# Side-chain substitutions in a minibinder against a Cro/Cl family regulator

The target is a Cro/Cl family transcriptional regulator from Enterobacterales.

Target sequence: MTRLTLHQYVALHGQEKTAKALGVYQSAICKALKTARQITVTVYPDGEVKAEEIKPFPNQRHQANFAA

Starting minibinder: SFYEALAEIAIEEGMNKFLRDLDQGKYDKEDFTEEVVGNDEFLVMTALGYAMNYVDKNTNLSLSEMRRVSLLATSVAKRRIEGFRESLRRRLQ

The two are predicted to dock like this:
């Protein structure tokens, strides 16, 4: 199991192969490259490729220690 | 070297292919604002992504060789970026 950024995956395999692997149009890859989205691509041993986007939530920590 | 020559060709072919795709309506031209067109990182990544399409389609390189070509192609894209930006701007007028 290998994990890379979307940028790294595109730099290695090209936009077309990336789009095909993720089941999206090439224009979606282009749009993703324009932004600071935190997209991670996971390549599984069977060759399956999946992407996940981590979106920070401004206050995901419990504030019990500080607010109380 | 072979990889340097391949990187040069791949970037030229890749930049031209992107511009053809733009001409053929495969992208929404409104997405290419002045801010986007002025973004060096975006232009380099676009050129590189298309260049590596060319490499994938026209060669049987190993993963380590693809990585080597990708690094060289990044350098080429940076060197040719102003010509690429100008070609893109011309199409967006």
């Amino acid at each position: 199991m290998t994990r890379l950024t979307l940028h790294q995956y595109v730099a290695l395999h090209g936009q077309e192969k990336t789009a095909k692997a993720l089941g999206v149009y090439q224009s979606a890859i282009c749009k993703a490259l324009k932004t600071a989205r935190q997209i991670t691509v996971t390549v599984y041993p069977d060759g399956e490729v999946k992407a996940e986007e981590i979106k920070p939530f401004p206050n995901q920590r419990h504030q019990a220690n500080f607010a109380a | 070297s072979f990889y340097e020559a391949l990187a040069e060709i791949a970037i030229e072919e890749g930049m031209n292919k992107f511009l053809r795709d733009l001409d053929q309506g495969k992208y929404d031209k409104e997405d290419f604002t002045e801010e986007v067109v002025g973004n060096d990182e975006f232009l380099v990544m676009t050129a590189l992504g298309y260049a590596m399409n060319y490499v994938d389609k026209n060669t049987n390189l190993s993963l380590s060789e693809m990585r080597r070509v990708s690094l060289l192609a990044t350098s080429v894209a940076k060197r040719r970026i102003e010509g690429f930006r100008e070609s893109l701007r011309r199409r967006l007028q």

All structures here are computer models, and every effect on binding is predicted from them rather than measured.

## F42Q and R67F

The first mutant changes binder F42, which rests against the target's C30 and K34 from helix 3, and R67, which grazes target L12 from helix 4. The pair is predicted to weaken binding greatly, and the starting design remains the incumbent. No reliable bound arrangement emerges. Glutamine may be a poor replacement for a ring that covers nonpolar surface, but either substitution could be responsible.

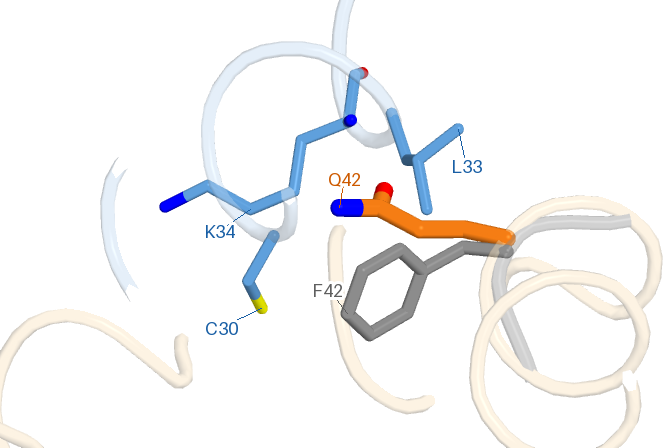
F42Q overlaid on the earlier pose near target C30, L33 and K34, with the old side chain gray, the new one orange and target residues blue. The close-ups each come from a single predicted structure, whose polar contacts are dashed; a bond that most other predictions lack is treated as absent in the text.

## N53D

Binder N53, in helix 3, lies against target G14 and E16 and hydrogen-bonds to the backbone of Q15 and E16. Aspartate here is predicted to strengthen binding, and this mutant becomes the incumbent.

D53 keeps those bonds, adds one to the backbone of target K17 and also presses against Q15. These target residues begin a helix, where exposed backbone NH groups and the helix dipole favor a negative charge. That probably outweighs the nearby like charge of E16. Elsewhere, binder F42 and M45 reach target L33, while Y27 loses its hydrogen bond to target Q26.

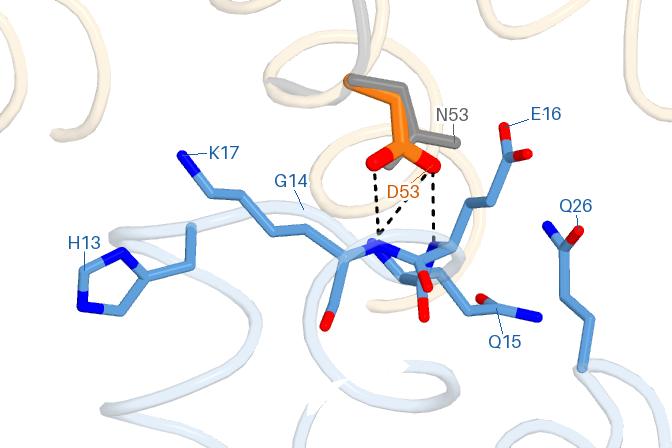
N53D beside target H13 through K17 and Q26.

## D56N and R67M

Binder D56, in helix 3, lies along target K17 and forms a salt bridge with it, while R67 only brushes target L12. Replacing both is predicted to weaken binding, so neither change is kept. N56 bonds to the backbone of target H13 instead, M67 settles against L12, and D53 loses its bond to the K17 backbone. The missing ion pair is a plausible cost, though it cannot be separated from the change at 67.

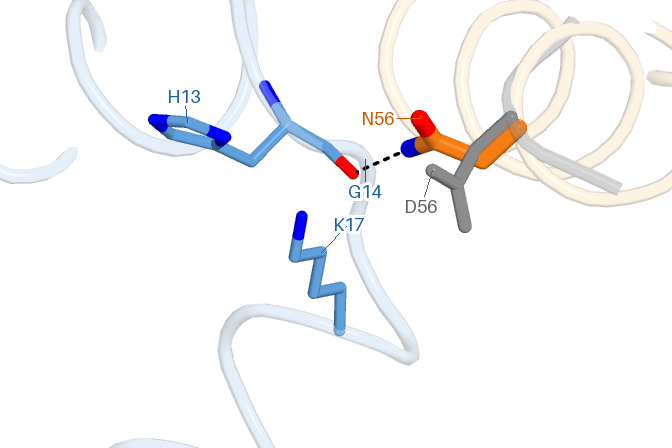
D56N with target H13, G14 and K17.

## R67M

This mutant changes only binder R67, with its light touch on target L12. Predicted binding weakens, and the incumbent stays. Methionine makes fuller contact with the leucine, so the contacts do not explain the loss. The result does show that the previous mutant's decline need not have come from D56N.

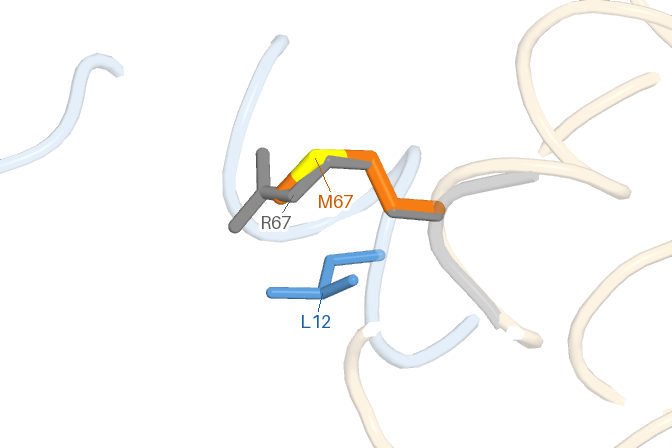
R67M next to target L12.

## E41D and Y50R

Both positions lie in binder helix 3. E41 skims target H7, and Y50 leans on target Q15 and hydrogen-bonds to Q26. Together the substitutions are predicted to strengthen binding, and both pass into the new incumbent.

D41 has no persistent target contact. R50 still lies along Q15 and adds a salt bridge to E16. Binder Y27 regains its hydrogen bond to Q26 and nestles against it, although D53 loses its bond to the target K17 backbone and binder D21 comes near the like charge of E16. Arginine plausibly suits this acidic neighborhood, but neither substitution is tested alone.

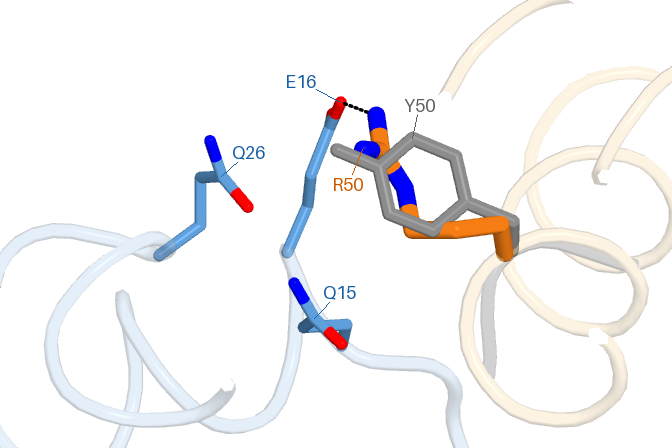
Y50R among target Q15, E16 and Q26.

## E13K and M66R

Binder E13, in helix 1, has no lasting contact with the target, and M66, in helix 4, grazes target L12. Predicted binding is essentially unchanged, and the incumbent is retained. K13 also makes no steady contact, while R66 hydrogen-bonds to the L12 backbone. A new bond at the rim may bring little because it merely replaces one to water.

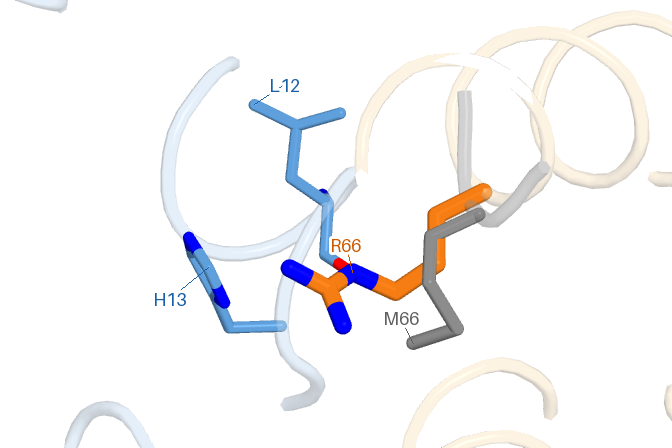
M66R near target L12 and H13.

## M45W and R67I

Binder M45, in helix 3, fits against target H7 and V10, and R67 now rests on target L12. This mutant is predicted to weaken binding severely and is discarded. Its docking is too uncertain to yield contacts. A rigid indole may not fit where flexible methionine does, and β-branched isoleucine could also be unwelcome in helix 4.

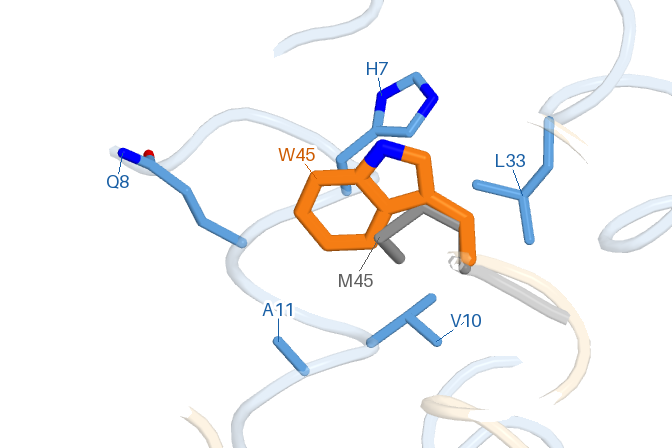
M45W with target H7, Q8, V10, A11 and L33.

## K17R and K57H

The binder's own K17, in helix 1, lightly touches target E16, while its K57, in helix 3, forms a salt bridge with that glutamate. The two substitutions are predicted to weaken binding and are dropped. R17 makes no steady contact, H57 offers E16 only a hydrogen bond, and binder Y27 loses its hold on target Q26. Histidine is mostly neutral at physiological pH, so reduced charge attraction is a likely contributor.

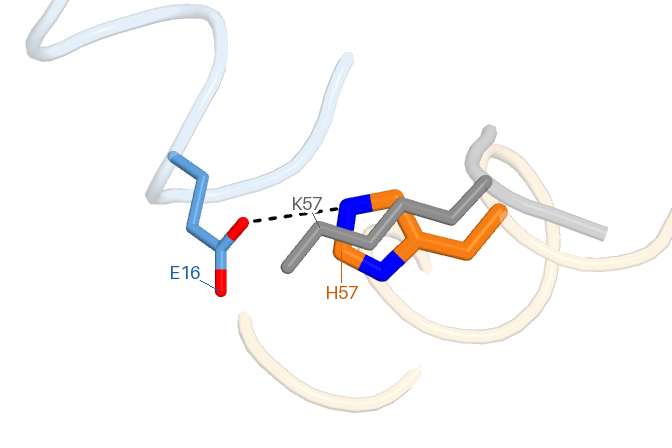
K57H beside target E16.

## R67M alongside D41 and R50

R67M is now made in an incumbent that carries D41 and R50, where binder R67 sits against target L12. It is predicted to weaken binding sharply and is not adopted. M67 keeps the L12 contact, but distant Y27 lets go of target Q26. The local contacts again offer no explanation. Arginine may contribute through overall charge or by supporting the binder's fold.

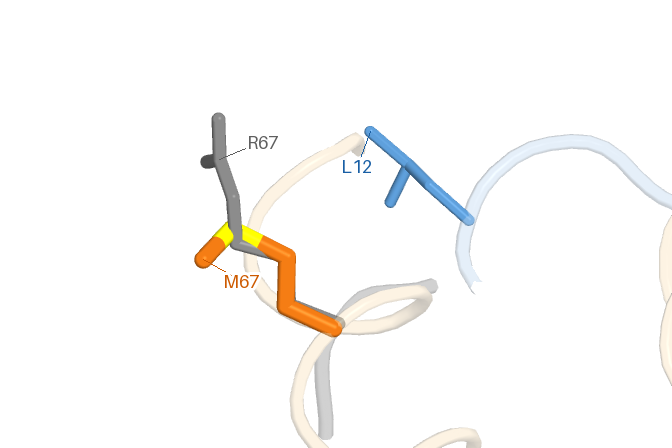
R67M and the target's L12.

## G49H and M66Y

Binder G49, in helix 3, forms a backbone-to-backbone hydrogen bond with target Q15, and M66 brushes target L12. A large weakening of binding is predicted, leaving the incumbent in place. The model finds no dependable complex. Glycine lets two backbones approach closely, so a histidine ring probably obstructs that approach, although the tyrosine may share the blame.

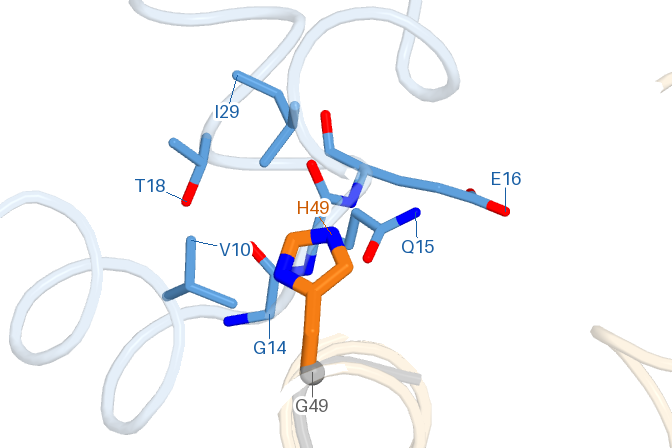
G49H superimposed on the earlier pose amid target V10, G14, Q15, E16, T18 and I29.

## L48D

Binder L48, in helix 3, covers target A11. Aspartate alone is predicted to weaken binding drastically, and leucine stays. No trustworthy binding mode remains. The likely reason is that a carboxylate against alanine's methyl group sheds water without finding a polar partner, while leucine's hydrophobic contact is lost.

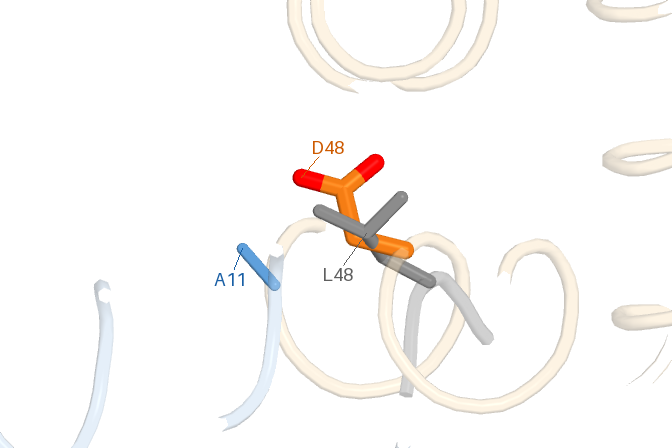
L48D opposite target A11.

## V36A and M66L

Binder V36, in helix 2, touches target K34, and M66 lies at the edge of target L12. This combination is predicted to strengthen binding and becomes the incumbent.

A36 still meets K34, and L66 grazes L12 and H13. More changes elsewhere: binder Y27 gains contact with target Q15, M52 reaches L12, and D53 recovers its bond to the K17 backbone. Binder D21 moves away from E16, while R50 loses its salt bridge to E16 and D31 no longer nestles against K34. The binder may be seating itself better, though the credit cannot be divided between the substitutions.

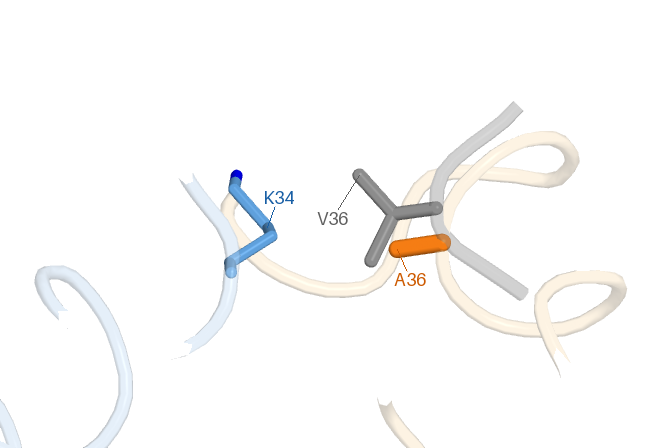
V36A against target K34.

## F42M and K57M

Binder F42 spans target C30 and K34, and K57 pairs with target E16. Methionine at both sites is predicted to weaken binding substantially, so the incumbent stands. M42 retains only K34, and M57 has no steady partner. Binder R50 gains a hydrogen bond to Q26, but D31 loses a salt bridge to K34, A36 leaves K34, and Y27 no longer rests on Q15. Losing both the aromatic cover and the charge probably loosens the interface.

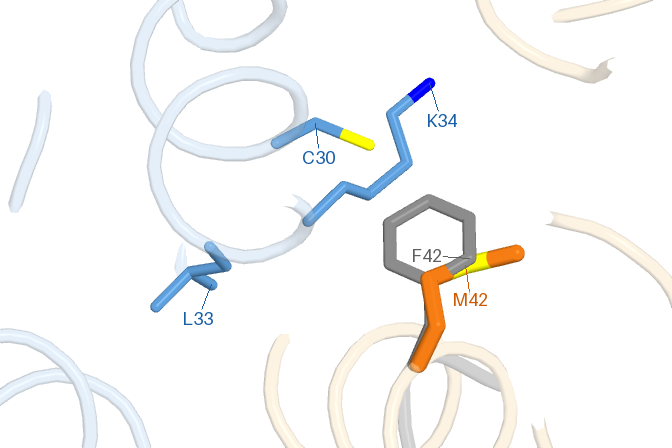
F42M with target C30, L33 and K34.

## L48N and K57E

This mutant replaces binder L48, over target A11, and K57, the partner of target E16. Predicted binding weakens greatly, and neither substitution is carried forward. The chains adopt no convincing arrangement. Asparagine puts a polar group on a nonpolar spot, as aspartate did, and E57 would face a like charge. Either might suffice.

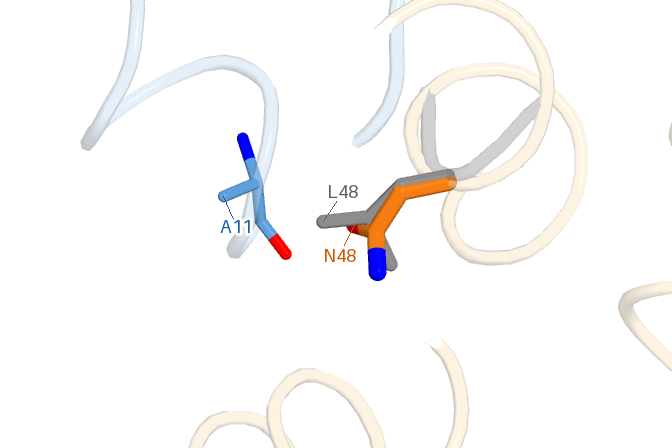
L48N placed on the earlier pose beside target A11.

## F42L and D53L

Binder F42 contacts target C30 and K34, while D53 hydrogen-bonds to the target backbone from Q15 to K17. Two leucines are predicted to weaken binding severely and are rejected. The bound geometry is unresolved. A leucine side chain cannot accept hydrogen bonds at 53 and offers less flat surface at 42, so both could contribute.

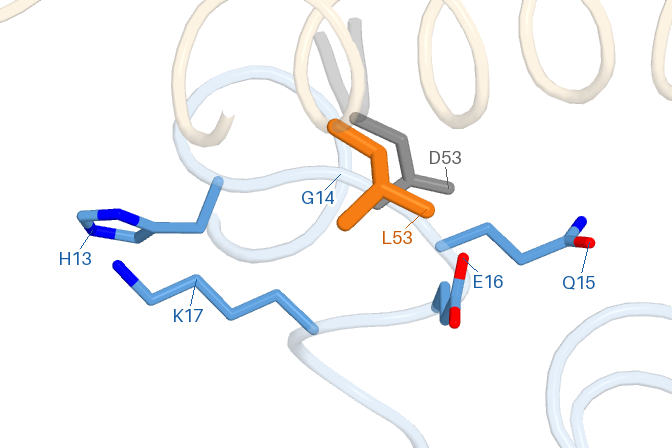
D53L overlaid on the earlier pose along target H13 through K17.

## Y27F and D56I

Binder Y27, in a loop, hydrogen-bonds to target Q15 and lies against Q15, Q26, S27 and C30. D56 forms its salt bridge with target K17. The mutant is predicted to weaken binding by a wide margin, and the incumbent holds.

F27 keeps Q26, S27 and C30 but loses Q15, and I56 shifts to H13. Binder R50 picks up a bond to Q26, while M52 leaves L12 and D53 loses the K17 backbone. The hydroxyl and carboxylate probably help fix the binder's position, though their effects are not separated.

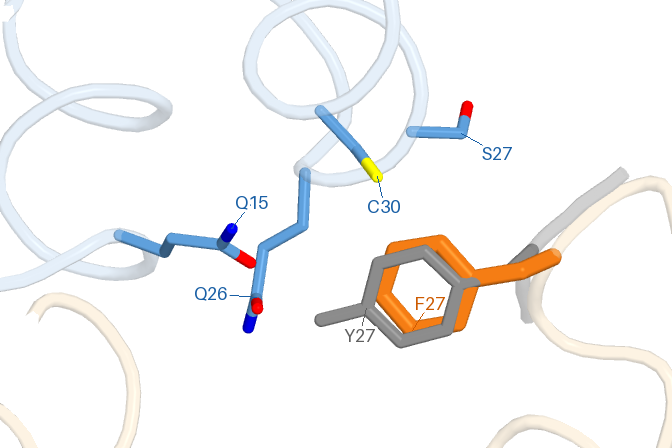
Y27F among target Q15, Q26, S27 and C30.

## K26I and A36E

Binder K26, in a loop, skims target S27, and A36 touches target K34. The pair is predicted to weaken binding and is set aside. I26 still only skims S27. E36 forms a salt bridge with K34, but binder D31 loses its own, so the lysine seems merely to exchange partners. The contacts do not clearly account for the net loss.

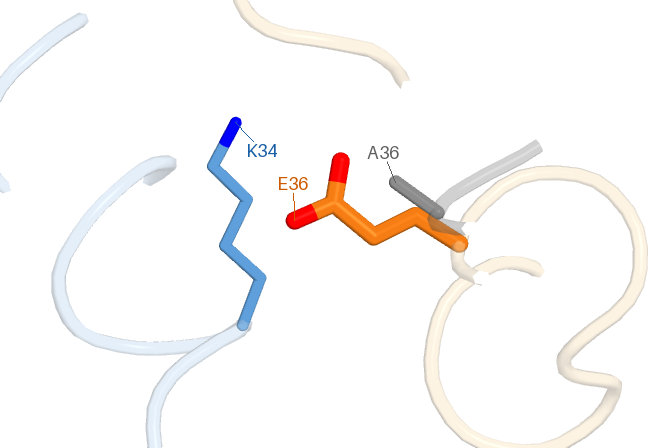
A36E next to target K34.

## M52F and S70Y

Binder M52, in helix 3, rests on target L12, and S70, in helix 4, hydrogen-bonds to the backbone of target A11. Aromatic residues here are predicted to weaken binding greatly and are not kept. No credible complex forms in the model. The rings probably crowd this stretch of target helix, and tyrosine could hardly place its hydroxyl where serine does.

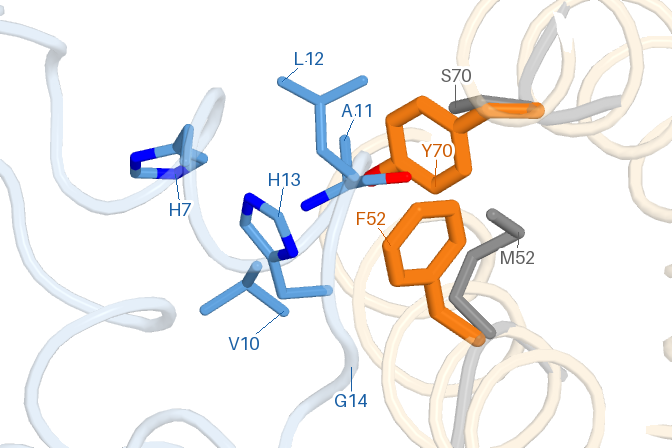
M52F and S70Y superimposed on the earlier pose near target H7 and V10 through G14.

## A36L and L66V

Binder A36 meets target K34, and L66 brushes target L12 and H13. These substitutions are predicted to weaken binding markedly, so the incumbent is unchanged. L36 still touches K34 and V66 sits against L12. However, the Y27–Q15, M52–L12 and D53–K17 contacts between binder and target that arrived with V36A and M66L all disappear. Extra bulk at 36 or branching at 66 may undo that seating.

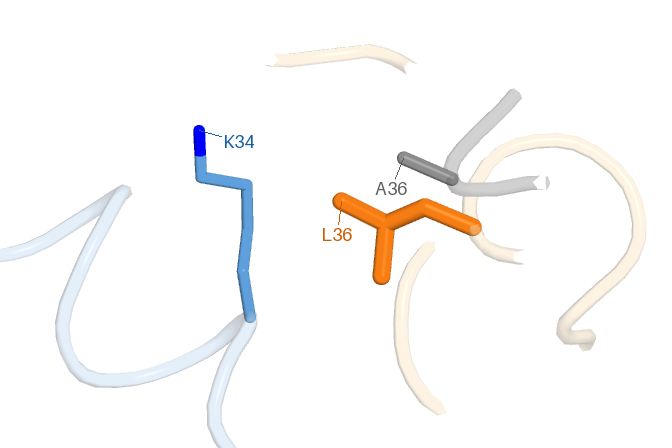
A36L beside target K34.

## The resulting design

The best design carries V36A, E41D, Y50R, N53D and M66L. It is predicted to bind far more strongly than the starting minibinder, and its interface is modelled with confidence.

Final sequence: SFYEALAEIAIEEGMNKFLRDLDQGKYDKEDFTEEAVGNDDFLVMTALGRAMDYVDKNTNLSLSELRRVSLLATSVAKRRIEGFRESLRRRLQ

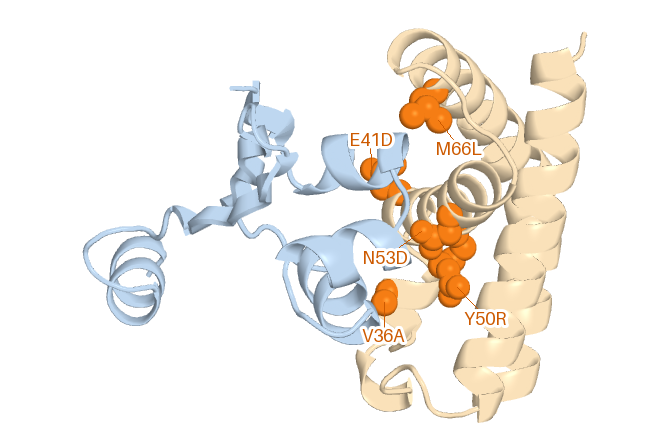
The whole final complex, with the target pale blue, the binder pale orange and side chains that differ from the start as orange spheres.

## What this target wants from a binder

The predictions favor an interface built around binder helix 3. The best-isolated preferences are aspartate at 53, capping the target's Q15–K17 backbone, and leucine rather than aspartate at 48, over target A11. Arginine is also favored over methionine at 67, for reasons the contacts leave open.

The other preferences rest on paired substitutions or modelled contacts. They favor an aromatic F42 on target C30 and K34, flexible methionines at 45 and 52 against V10 and L12, and a Y27 whose hydroxyl reaches Q15. Small residues suit the close approaches: G49 at the Q15 backbone, S70 at the A11 backbone and A36 beside K34. R50 lies along Q15. Around this core, binder D56 complements target K17, K57 complements E16, and D28 and D31 meet target K31, with D31 also pairing with K34.

The predictions argue against polar groups on the nonpolar patches, bulky rings where the chains approach closely, and removal of the established charge pairs. An added hydrogen bond or salt bridge at the rim does not by itself promise stronger predicted binding.